Interviewer: The target is a ChsH2 C-terminal OB-fold domain-containing protein from Leptospiraceae: MNTSGELGRTIPAVKCKDCGTPHPKGIAACPACGSMNLEDYEARGTGAIYTYSVNTFVPMGKHKARAPYCMAVVETDDKMRITAIVEMPDANTAKIGDKVQFKAYEDKLTPIFERV

The starting nanobody, numbered sequentially along its chain, is: QVQLVESGGGSVQAGGSLRLSCAASGYTSGISITGWFRQAPGKEREGVAALRRSDGSTYYADSVKGRFTVSLDNAKNTVYLQMNSLKPEDTALYYCAATVYGYDYVEPALLYQYWGQGTQVTVSA

Folding the sequences together gives this model.
């Protein structure tokens, strides 16, 4: 069975009703235009790495043992920018433009994408 | 929109103390996490400390635990970094950073959308 729609799973998000920009949940006002007029939105779960870093030494926090790992700003196909971990076999092979798909939130609010 | 301004940097002898301030303005009630980062010449920027507003949790790099304390004054919209027992290795440009998003971890710099311009700390032997 082809489940390609599920490969692009949606991400619970919000969208600014005044400027149309989608954002991750957890905000009271649109960071792009300042409007408080936000609506619930299901963002596209597919996109690409916009910028990234490979975290090889992490001096604090609960994810110290995960290093080395790729932390990226992902731009979804519908233009939401979300900061997430991007899983791939070797984090040192990450590059801008790598295609990614949303996998899940880990714990409560750690967004995880995987490179396709 | 959030603006951050650091202050309180300067030069001290080893063993001394400094308190850095990170004054926030704009949409300050939306700040979820404030982090302190530092960058020494020729080195990568590293996380030093962070404070989560929702539950007051604090986080510290192993190299500063027991010496540095992060705290929040809600009334002034200011986060402080109290630095005690300073060492020459603490010499760096110190930045505060903030995110409005409710991520459940604090450590990577890419989590933070708003950054101050930095304040220099120099610790002489």
């Amino acid at each position: 069975m082809n489940t390609s729609g599920e490969l692009g799973r949606t991400i619970p998000a919000v969208k600014c009703k005044d400027c149309g920009t989608p954002h991750p949940k957890g905000i009271a006002a649109c960071p792009a235009c300042g409007s408080m007029n936000l609506e619930d939105y299901e963002a596209r779960g597919t996109g690409a790495i916009y910028t990234y870093s490979v975290n090889t030494f992490v001096p604090m926090g609960k994810h110290k043992a995960r290093a080395p790992y790729c932390m990226a700003v992902v731009e979804t196909d519908d233009k939401m920018r979300i900061t997430a971990i991007v899983e791939m076999p070797d984090a040192n092979t990450a590059k801008i433009g790598d295609k990614v798909q949303f996998k899940a939130y880990e714990d409560k609010l750690t967004p995880i994408f995987e490179r396709v | 929109q959030v603006q951050l301004v650091e202050s309180g940097g300067g030069s001290v002898q080893a063993g001394g103390s400094l308190r850095l301030s990170c004054a926030a303005s704009g949409y300050t009630s939306g700040i979820s996490i404030t982090g302190w980062f530092r960058q020494a010449p020729g080195k990568e920027r590293e996380g030093v400390a962070a404070l989560r507003r929702s539950d007051g949790s604090t986080y510290y790099a192993d190299s500063v635990k027991g010496r540095f304390t992060v705290s929040l004054d809600n009334a002034k919209n200011t986060v402080y970094l109290q630095m005690n027992s300073l060492k020459p290795e603490d010499t760096a440009l110190y930045y505060c950073a903030a995110t409005v998003y409710g991520y459940d971890y604090v450590e990577p710099a890419l989590l933070y959308q708003y950054w101050g311009q930095g304040t220099q700390v120099t610790v002489s032997a």

Designer: All structures and binding effects here are computed predictions, not measurements.

Interviewer: The first round swaps the binder's tyrosine 27 to valine and leucine 110 to tyrosine. Does it lose or gain affinity?

Designer: It loses a great deal of predicted affinity, so we keep the starting design. Tyr27, in the CDR1 loop, rests on the target's Ala29. Leu110, in CDR3, fits against the target's Tyr52, Met71 and Ala72. The variant has no reliable placement, so its contacts cannot tell us which swap does the damage.

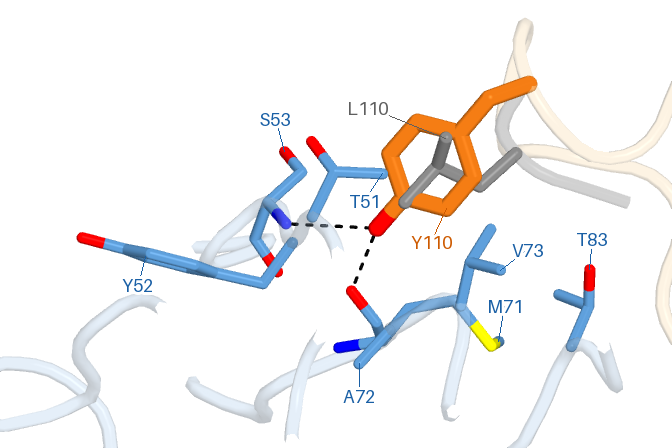
Leucine 110 to tyrosine, with the old side chain gray, the new one orange, and target residues including Tyr52, Met71 and Ala72 blue. Only one of the repeated predictions is pictured each time, with dashes for its possible hydrogen bonds; the description keeps to bonds found in a majority of the models.

Interviewer: True or false: swapping tyrosine 59 to arginine, in CDR2, strengthens binding.

Designer: False; predicted binding gets far weaker. Tyr59 only grazes the target's Met60, yet with arginine no dependable binding arrangement emerges. So light a contact doesn't explain so large a loss.

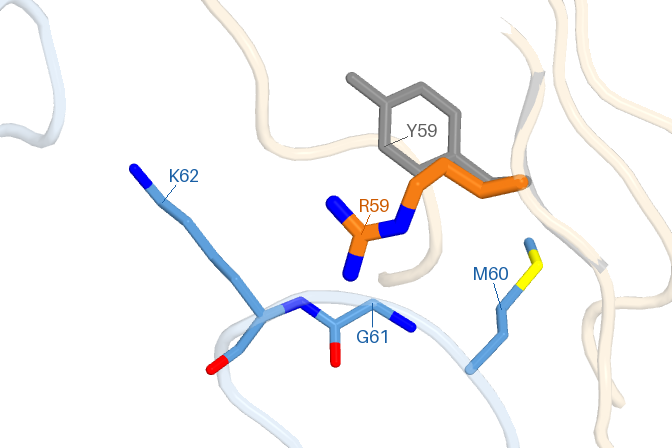
Tyrosine 59 to arginine, overlaid on the earlier pose, with the target's Met60, Gly61 and Lys62.

Interviewer: Which direction does binding move with glutamate 107 to tyrosine, in CDR3?

Designer: Downward, in the prediction. Glu107 lies along the target's Val58, Met60 and Gly61 and hydrogen-bonds to the backbone of its His63. With tyrosine, the binder sits differently and the ring meets the target's Thr83. That target loop may suit a slimmer, flexible polar side chain better.

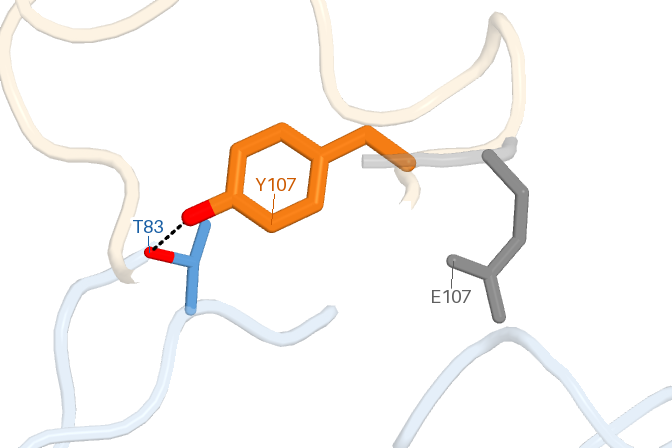
Glutamate 107 to tyrosine, with the old binder overlaid on the new pose, beside the target's Thr83.

Interviewer: Is the binder worse after valine 100 to leucine and tyrosine 103 to arginine, both in CDR3?

Designer: Yes, it is predicted to bind worse. Val100 skims the target's Gly26 and Ile27, while Tyr103 presses on its Thr83 and Pro111 and hydrogen-bonds to the Thr83 backbone. Afterward the pose shifts, Leu100 has no lasting partner, and Arg103 just brushes the target's Pro24. I suspect the lost ring, but the swaps come together.

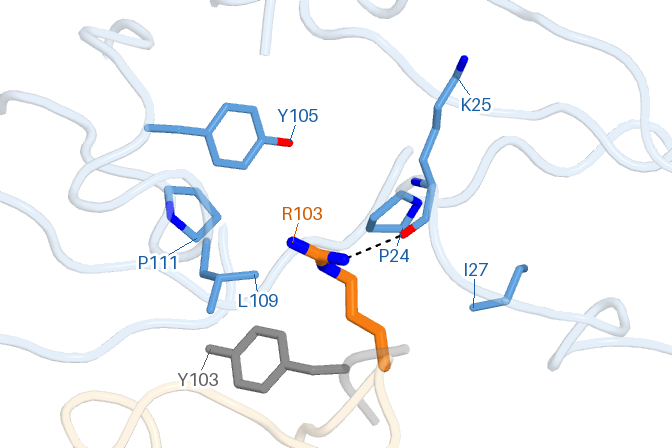
Tyrosine 103 to arginine, with the old binder overlaid on the new pose, near the target's Pro24, Leu109 and Pro111.

Interviewer: Swapping the binder's valine 100 to phenylalanine would impair recognition. True?

Designer: Not true; predicted recognition improves, making this the best design so far. Where valine hardly reaches the target, the ring lies against its Ala29, Cys30 and Pro31, a largely nonpolar loop that probably rewards the extra coverage. The binder's Tyr114 also gains a hydrogen bond to that proline's backbone.

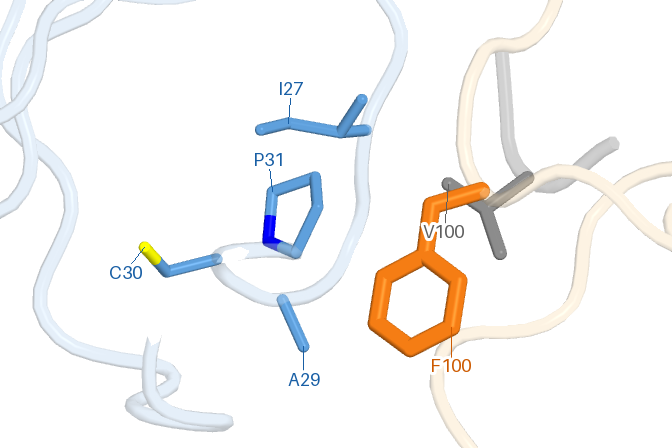
Valine 100 to phenylalanine, with the target's Ile27, Ala29, Cys30 and Pro31.

Interviewer: Does glycine 102 to asparagine, in CDR3, lose or gain affinity against that design?

Designer: It gains predicted affinity, and we carry it forward. Gly102's backbone hydrogen bond with the target's Gly26 gives way to faint contacts with that glycine and the target's Leu109. Nearby, the binder's Tyr103 picks up target Pro24 and its Asp104 gains hydrogen bonds to target Thr110, though other bonds disappear. The benefit may come indirectly, through the loop's shape.

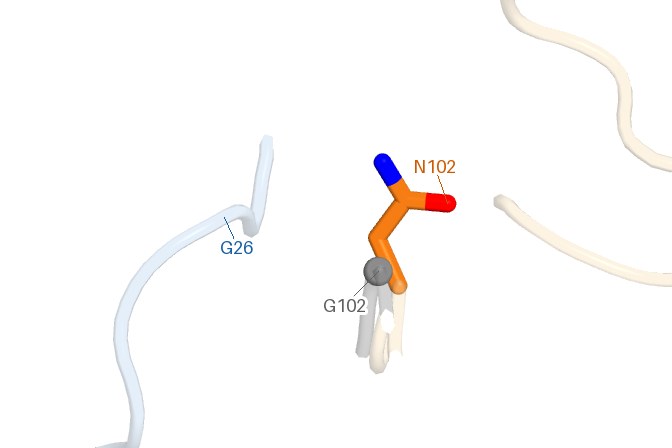
Glycine 102 to asparagine, beside the target's Gly26.

Interviewer: True or false: swapping the binder's tyrosine 27 to phenylalanine and tyrosine 105 to phenylalanine strengthens binding.

Designer: True, modelled binding improves, and both swaps stay. Each removes a hydroxyl and keeps a ring. Phe27 retains the target's Gly34 and adds its Ala29. In CDR3, Phe105 still lies against the target's Met71, Thr83, Thr110 and Pro111, but gives up its His63 and a hydrogen bond to the Thr83 backbone. This round alone cannot assign the credit.

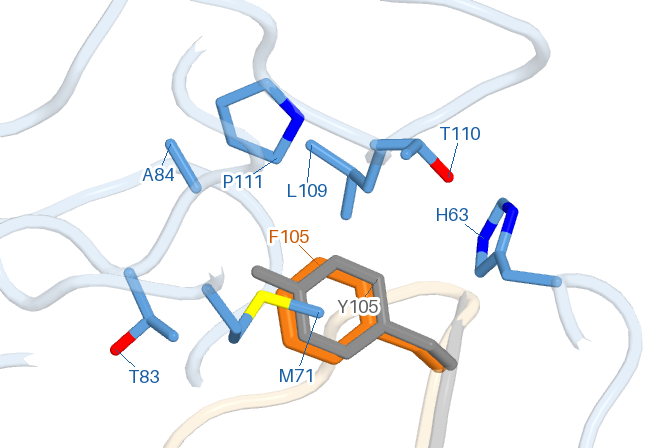
Tyrosine 105 to phenylalanine, with the target's Met71, Thr83, Thr110 and Pro111.

Interviewer: Which way does binding move with tyrosine 101 to phenylalanine and phenylalanine 105 to methionine, both in CDR3?

Designer: Downward, as computed. Binder position 101 keeps the target's Pro24 but trades its Pro31 for Ile27. Met105 keeps the target's Met71 and Thr110, exchanging its Thr83 and Pro111 for His63 and Ile85. Either the missing hydroxyl or the more flexible side chain could be responsible.

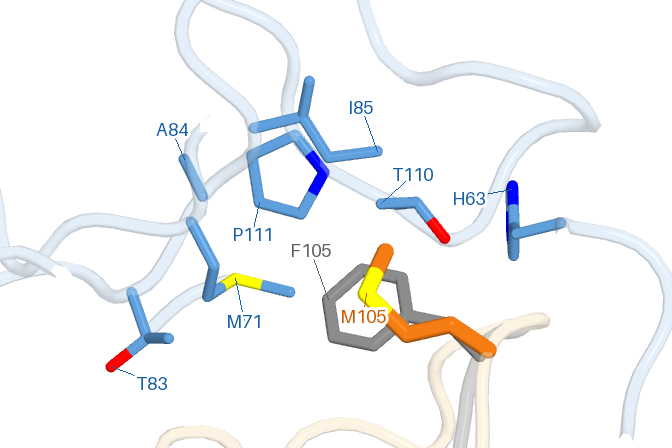
Phenylalanine 105 to methionine, with the target's His63, Met71, Ile85 and Thr110.

Interviewer: With just phenylalanine 105 to valine, is the binder worse than the best design so far?

Designer: No, it is predicted to bind about the same, so Phe105 stays. Valine leaves the ring's partners for the target's His63, Tyr69 and Ile85, while the binder's Tyr59 settles onto target Met60. Those contacts may compensate, and a ring seems dispensable here.

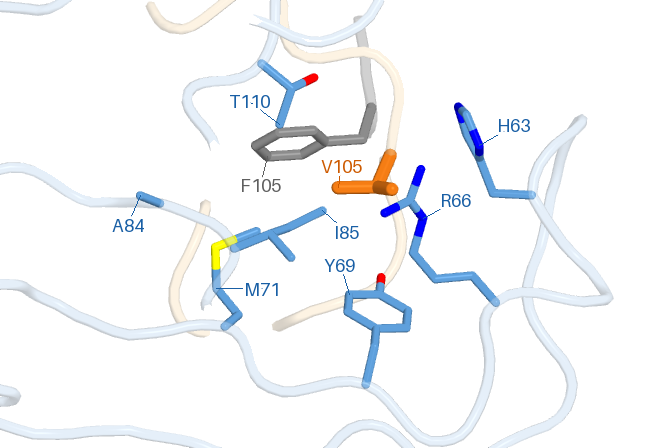
Phenylalanine 105 to valine, with the target's His63, Tyr69 and Ile85.

Interviewer: Swapping the binder's tyrosine 103 to glutamine and glutamate 107 to glutamine would impair recognition. True?

Designer: True, predicted recognition is severely impaired. Gln103 still meets the target's Thr83 and Pro111 but loses its Pro24, its Ile82 and the backbone hydrogen bond. Gln107 keeps the target's Met60 and adds its Pro59, but lacks glutamate's hydrogen bond to target Tyr69. A ring and a charge go at once, so the blame can't be divided.

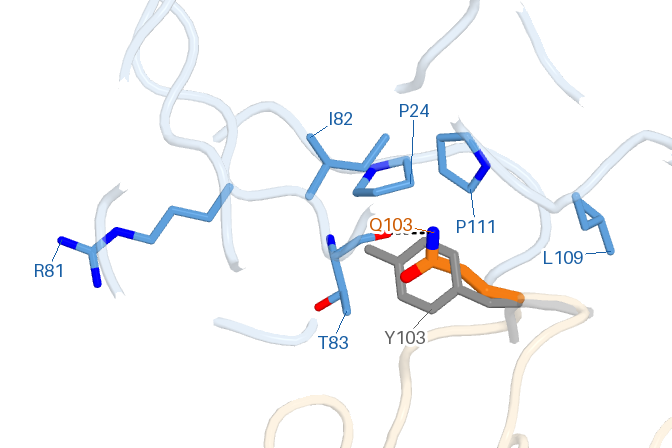
Tyrosine 103 to glutamine, with the target's Pro24, Ile82, Thr83 and Pro111.

Interviewer: Is affinity lost or gained with tyrosine 101 to tryptophan and proline 108 to isoleucine, in CDR3?

Designer: Predicted affinity falls sharply. Both positions keep their partners: the target's Pro24 and Pro31 for 101, and its Met71 for 108. However, the binder's Asp104 loses hydrogen bonds to the target backbone at Lys108 and Leu109. Added bulk or the loss of proline's rigidity might disturb the loop, though the direct contacts don't explain the drop.

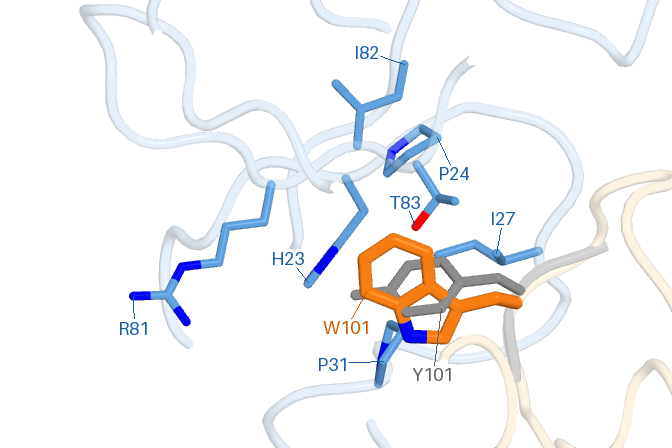
Tyrosine 101 to tryptophan, with the target's His23, Pro24, Ile27 and Pro31.

Interviewer: True or false: swapping the binder's phenylalanine 105 to tryptophan and leucine 110 to glycine strengthens binding.

Designer: False; computed binding gets much weaker. Trp105 keeps phenylalanine's partners and adds the target's His63 and Ala84. Glycine, lacking a side chain, abandons the target's Tyr52, Met71, Ala72 and Val73. Uncovering that hydrophobic strand surface is a plausible cause, although tryptophan could also be crowding its site.

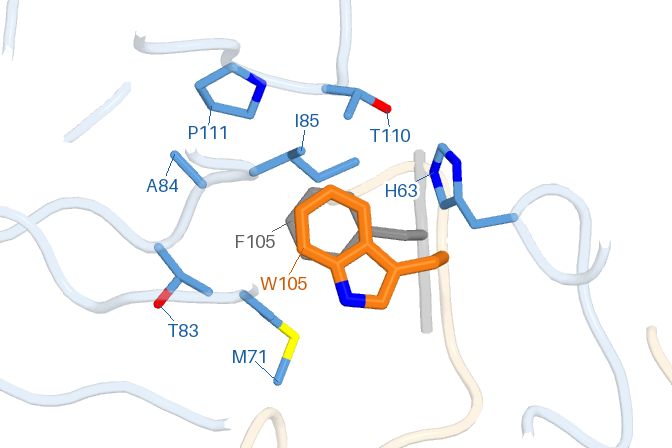
Phenylalanine 105 to tryptophan, with the target's His63, Met71, Ala84 and Pro111.

Interviewer: Where does binding go with proline 108 to methionine and tyrosine 114 to tryptophan, both in CDR3?

Designer: Downward, by prediction. Met108 keeps the target's Met71 and reaches its Asn55, while Trp114 loses tyrosine's light touch on target Pro31. The binder's Leu110 also slips off the target's Tyr52 and Ala72. Proline may help position its neighbours, but this pair doesn't isolate that effect.

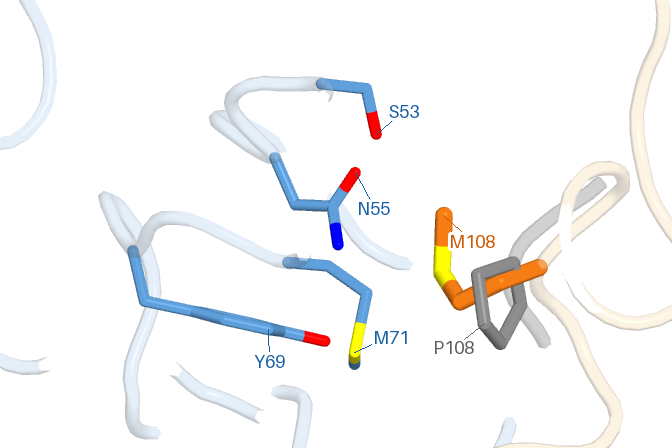
Proline 108 to methionine, with the target's Ser53, Asn55, Tyr69 and Met71.

Interviewer: Is the binder worse after swapping its phenylalanine 27 to tyrosine?

Designer: No, expected binding is about the same, and Phe27 stays. Tyrosine keeps the target's Gly34 and lets go of its Ala29. Since undoing this half of the earlier pair matters so little, that gain probably comes from tyrosine 105 to phenylalanine.

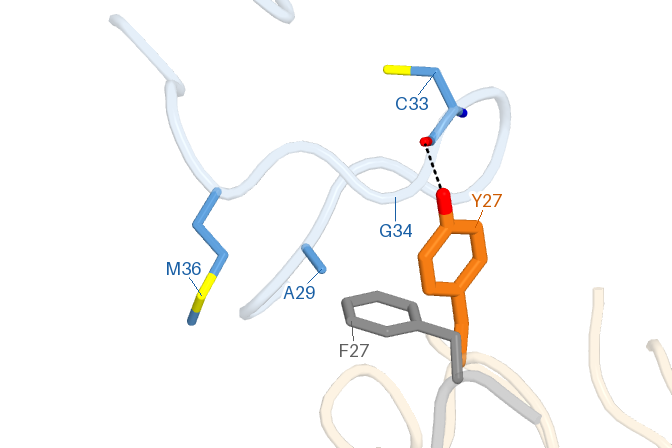
Phenylalanine 27 to tyrosine, with the target's Ala29, Cys33, Gly34 and Met36.

Interviewer: Swapping the binder's tyrosine 103 to glycine would impair recognition. True?

Designer: True, modelled recognition suffers badly. Tyr103 spans the target's Pro24, Ile82, Thr83 and Pro111 and hydrogen-bonds to the Thr83 backbone. With glycine, the binder can't be placed with any certainty. This lone swap suggests that tyrosine is an anchor, though glycine may also loosen the loop.

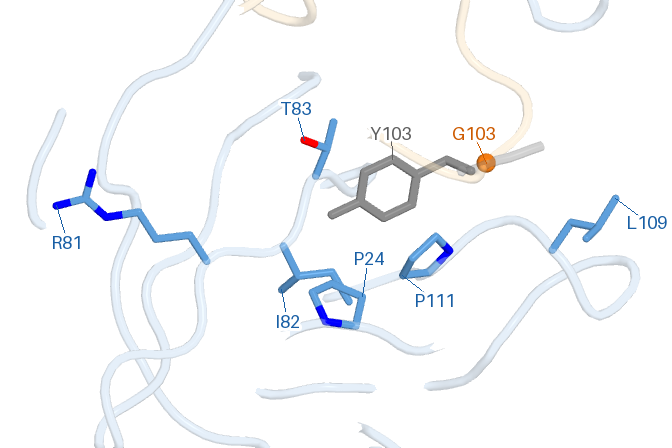
Tyrosine 103 to glycine, with the target's Pro24, Ile82, Thr83 and Pro111.

Interviewer: Does the binder lose or gain affinity with phenylalanine 27 to tyrosine and alanine 109 to proline?

Designer: Neither, in the prediction, so neither swap is kept. Tyr27 again holds the target's Gly34 without its Ala29. Position 109, in CDR3, makes no consistent contact as alanine or proline, which may be why it tolerates the change.

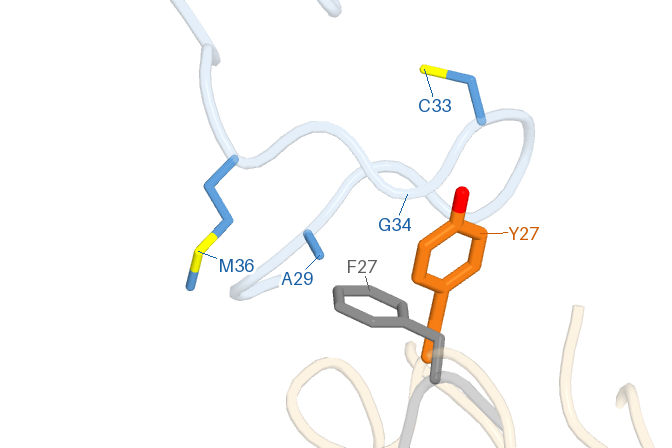
Phenylalanine 27 to tyrosine, near the target's Ala29 and Gly34.

Interviewer: True or false: swapping phenylalanine 105 to valine and valine 106 to phenylalanine, in CDR3, strengthens binding.

Designer: True, predicted binding improves, and both are kept. Val105 retains the target's Met71 and Thr110 but releases its Thr83 and Pro111. Where Val106 only grazes target Met60, Phe106 lies across that methionine and the adjoining Gly61. The framework contacts shift too: the binder's Glu46 meets target Phe57, while its Asp62 loses a salt bridge with target Lys64. Because Val105 alone makes little difference, the new ring probably supplies the gain, at least with valine beside it.

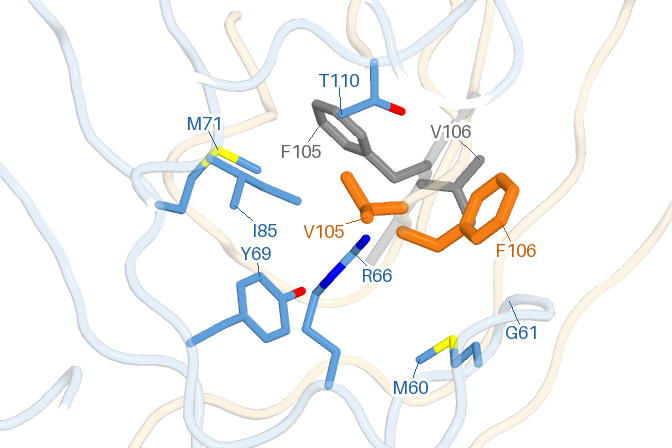
Phenylalanine 105 to valine and valine 106 to phenylalanine, with the target's Met60, Gly61, Met71 and Thr110.

Interviewer: Which design ranks best overall?

Designer: The one carrying Phe27, Phe100, Asn102, Val105 and Phe106, predicted to bind far better than the start, with a confidently modelled interface: QVQLVESGGGSVQAGGSLRLSCAASGFTSGISITGWFRQAPGKEREGVAALRRSDGSTYYADSVKGRFTVSLDNAKNTVYLQMNSLKPEDTALYYCAATFYNYDVFEPALLYQYWGQGTQVTVSA

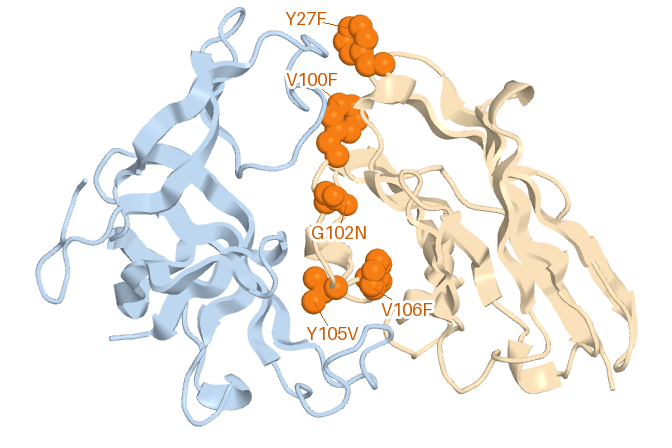
The whole final complex, with the target pale blue, the binder pale orange and side chains that differ from the start as orange spheres.

Interviewer: What does this target want from a binder?

Designer: The predictions favor a CDR3 that covers the target's nonpolar patches, supported by hydrogen bonds. On the target's strands, that means the binder's Tyr103 against Thr83 and Pro111, and its Leu110 against Tyr52, Met71, Ala72 and Val73. On the target's loops, they favor rings where valine hardly reaches: the binder's Phe100 on Ala29 through Pro31, and its Phe106 on Met60 and Gly61.

Elsewhere in the binder, they favor asparagine at 102 and retaining Tyr101, Pro108 and Glu107, which hydrogen-bonds to the target's Tyr69 and Met60 backbone. The evidence for 101 and 108 comes only from paired swaps. Position 105 accepts phenylalanine or valine, and 27 accepts phenylalanine or tyrosine.

They argue against arginine at binder position 59, tyrosine at 107, removing the ring at 103 and, less certainly, replacing Leu110. Bulk alone is not enough, since every pair that introduces tryptophan is predicted to bind worse.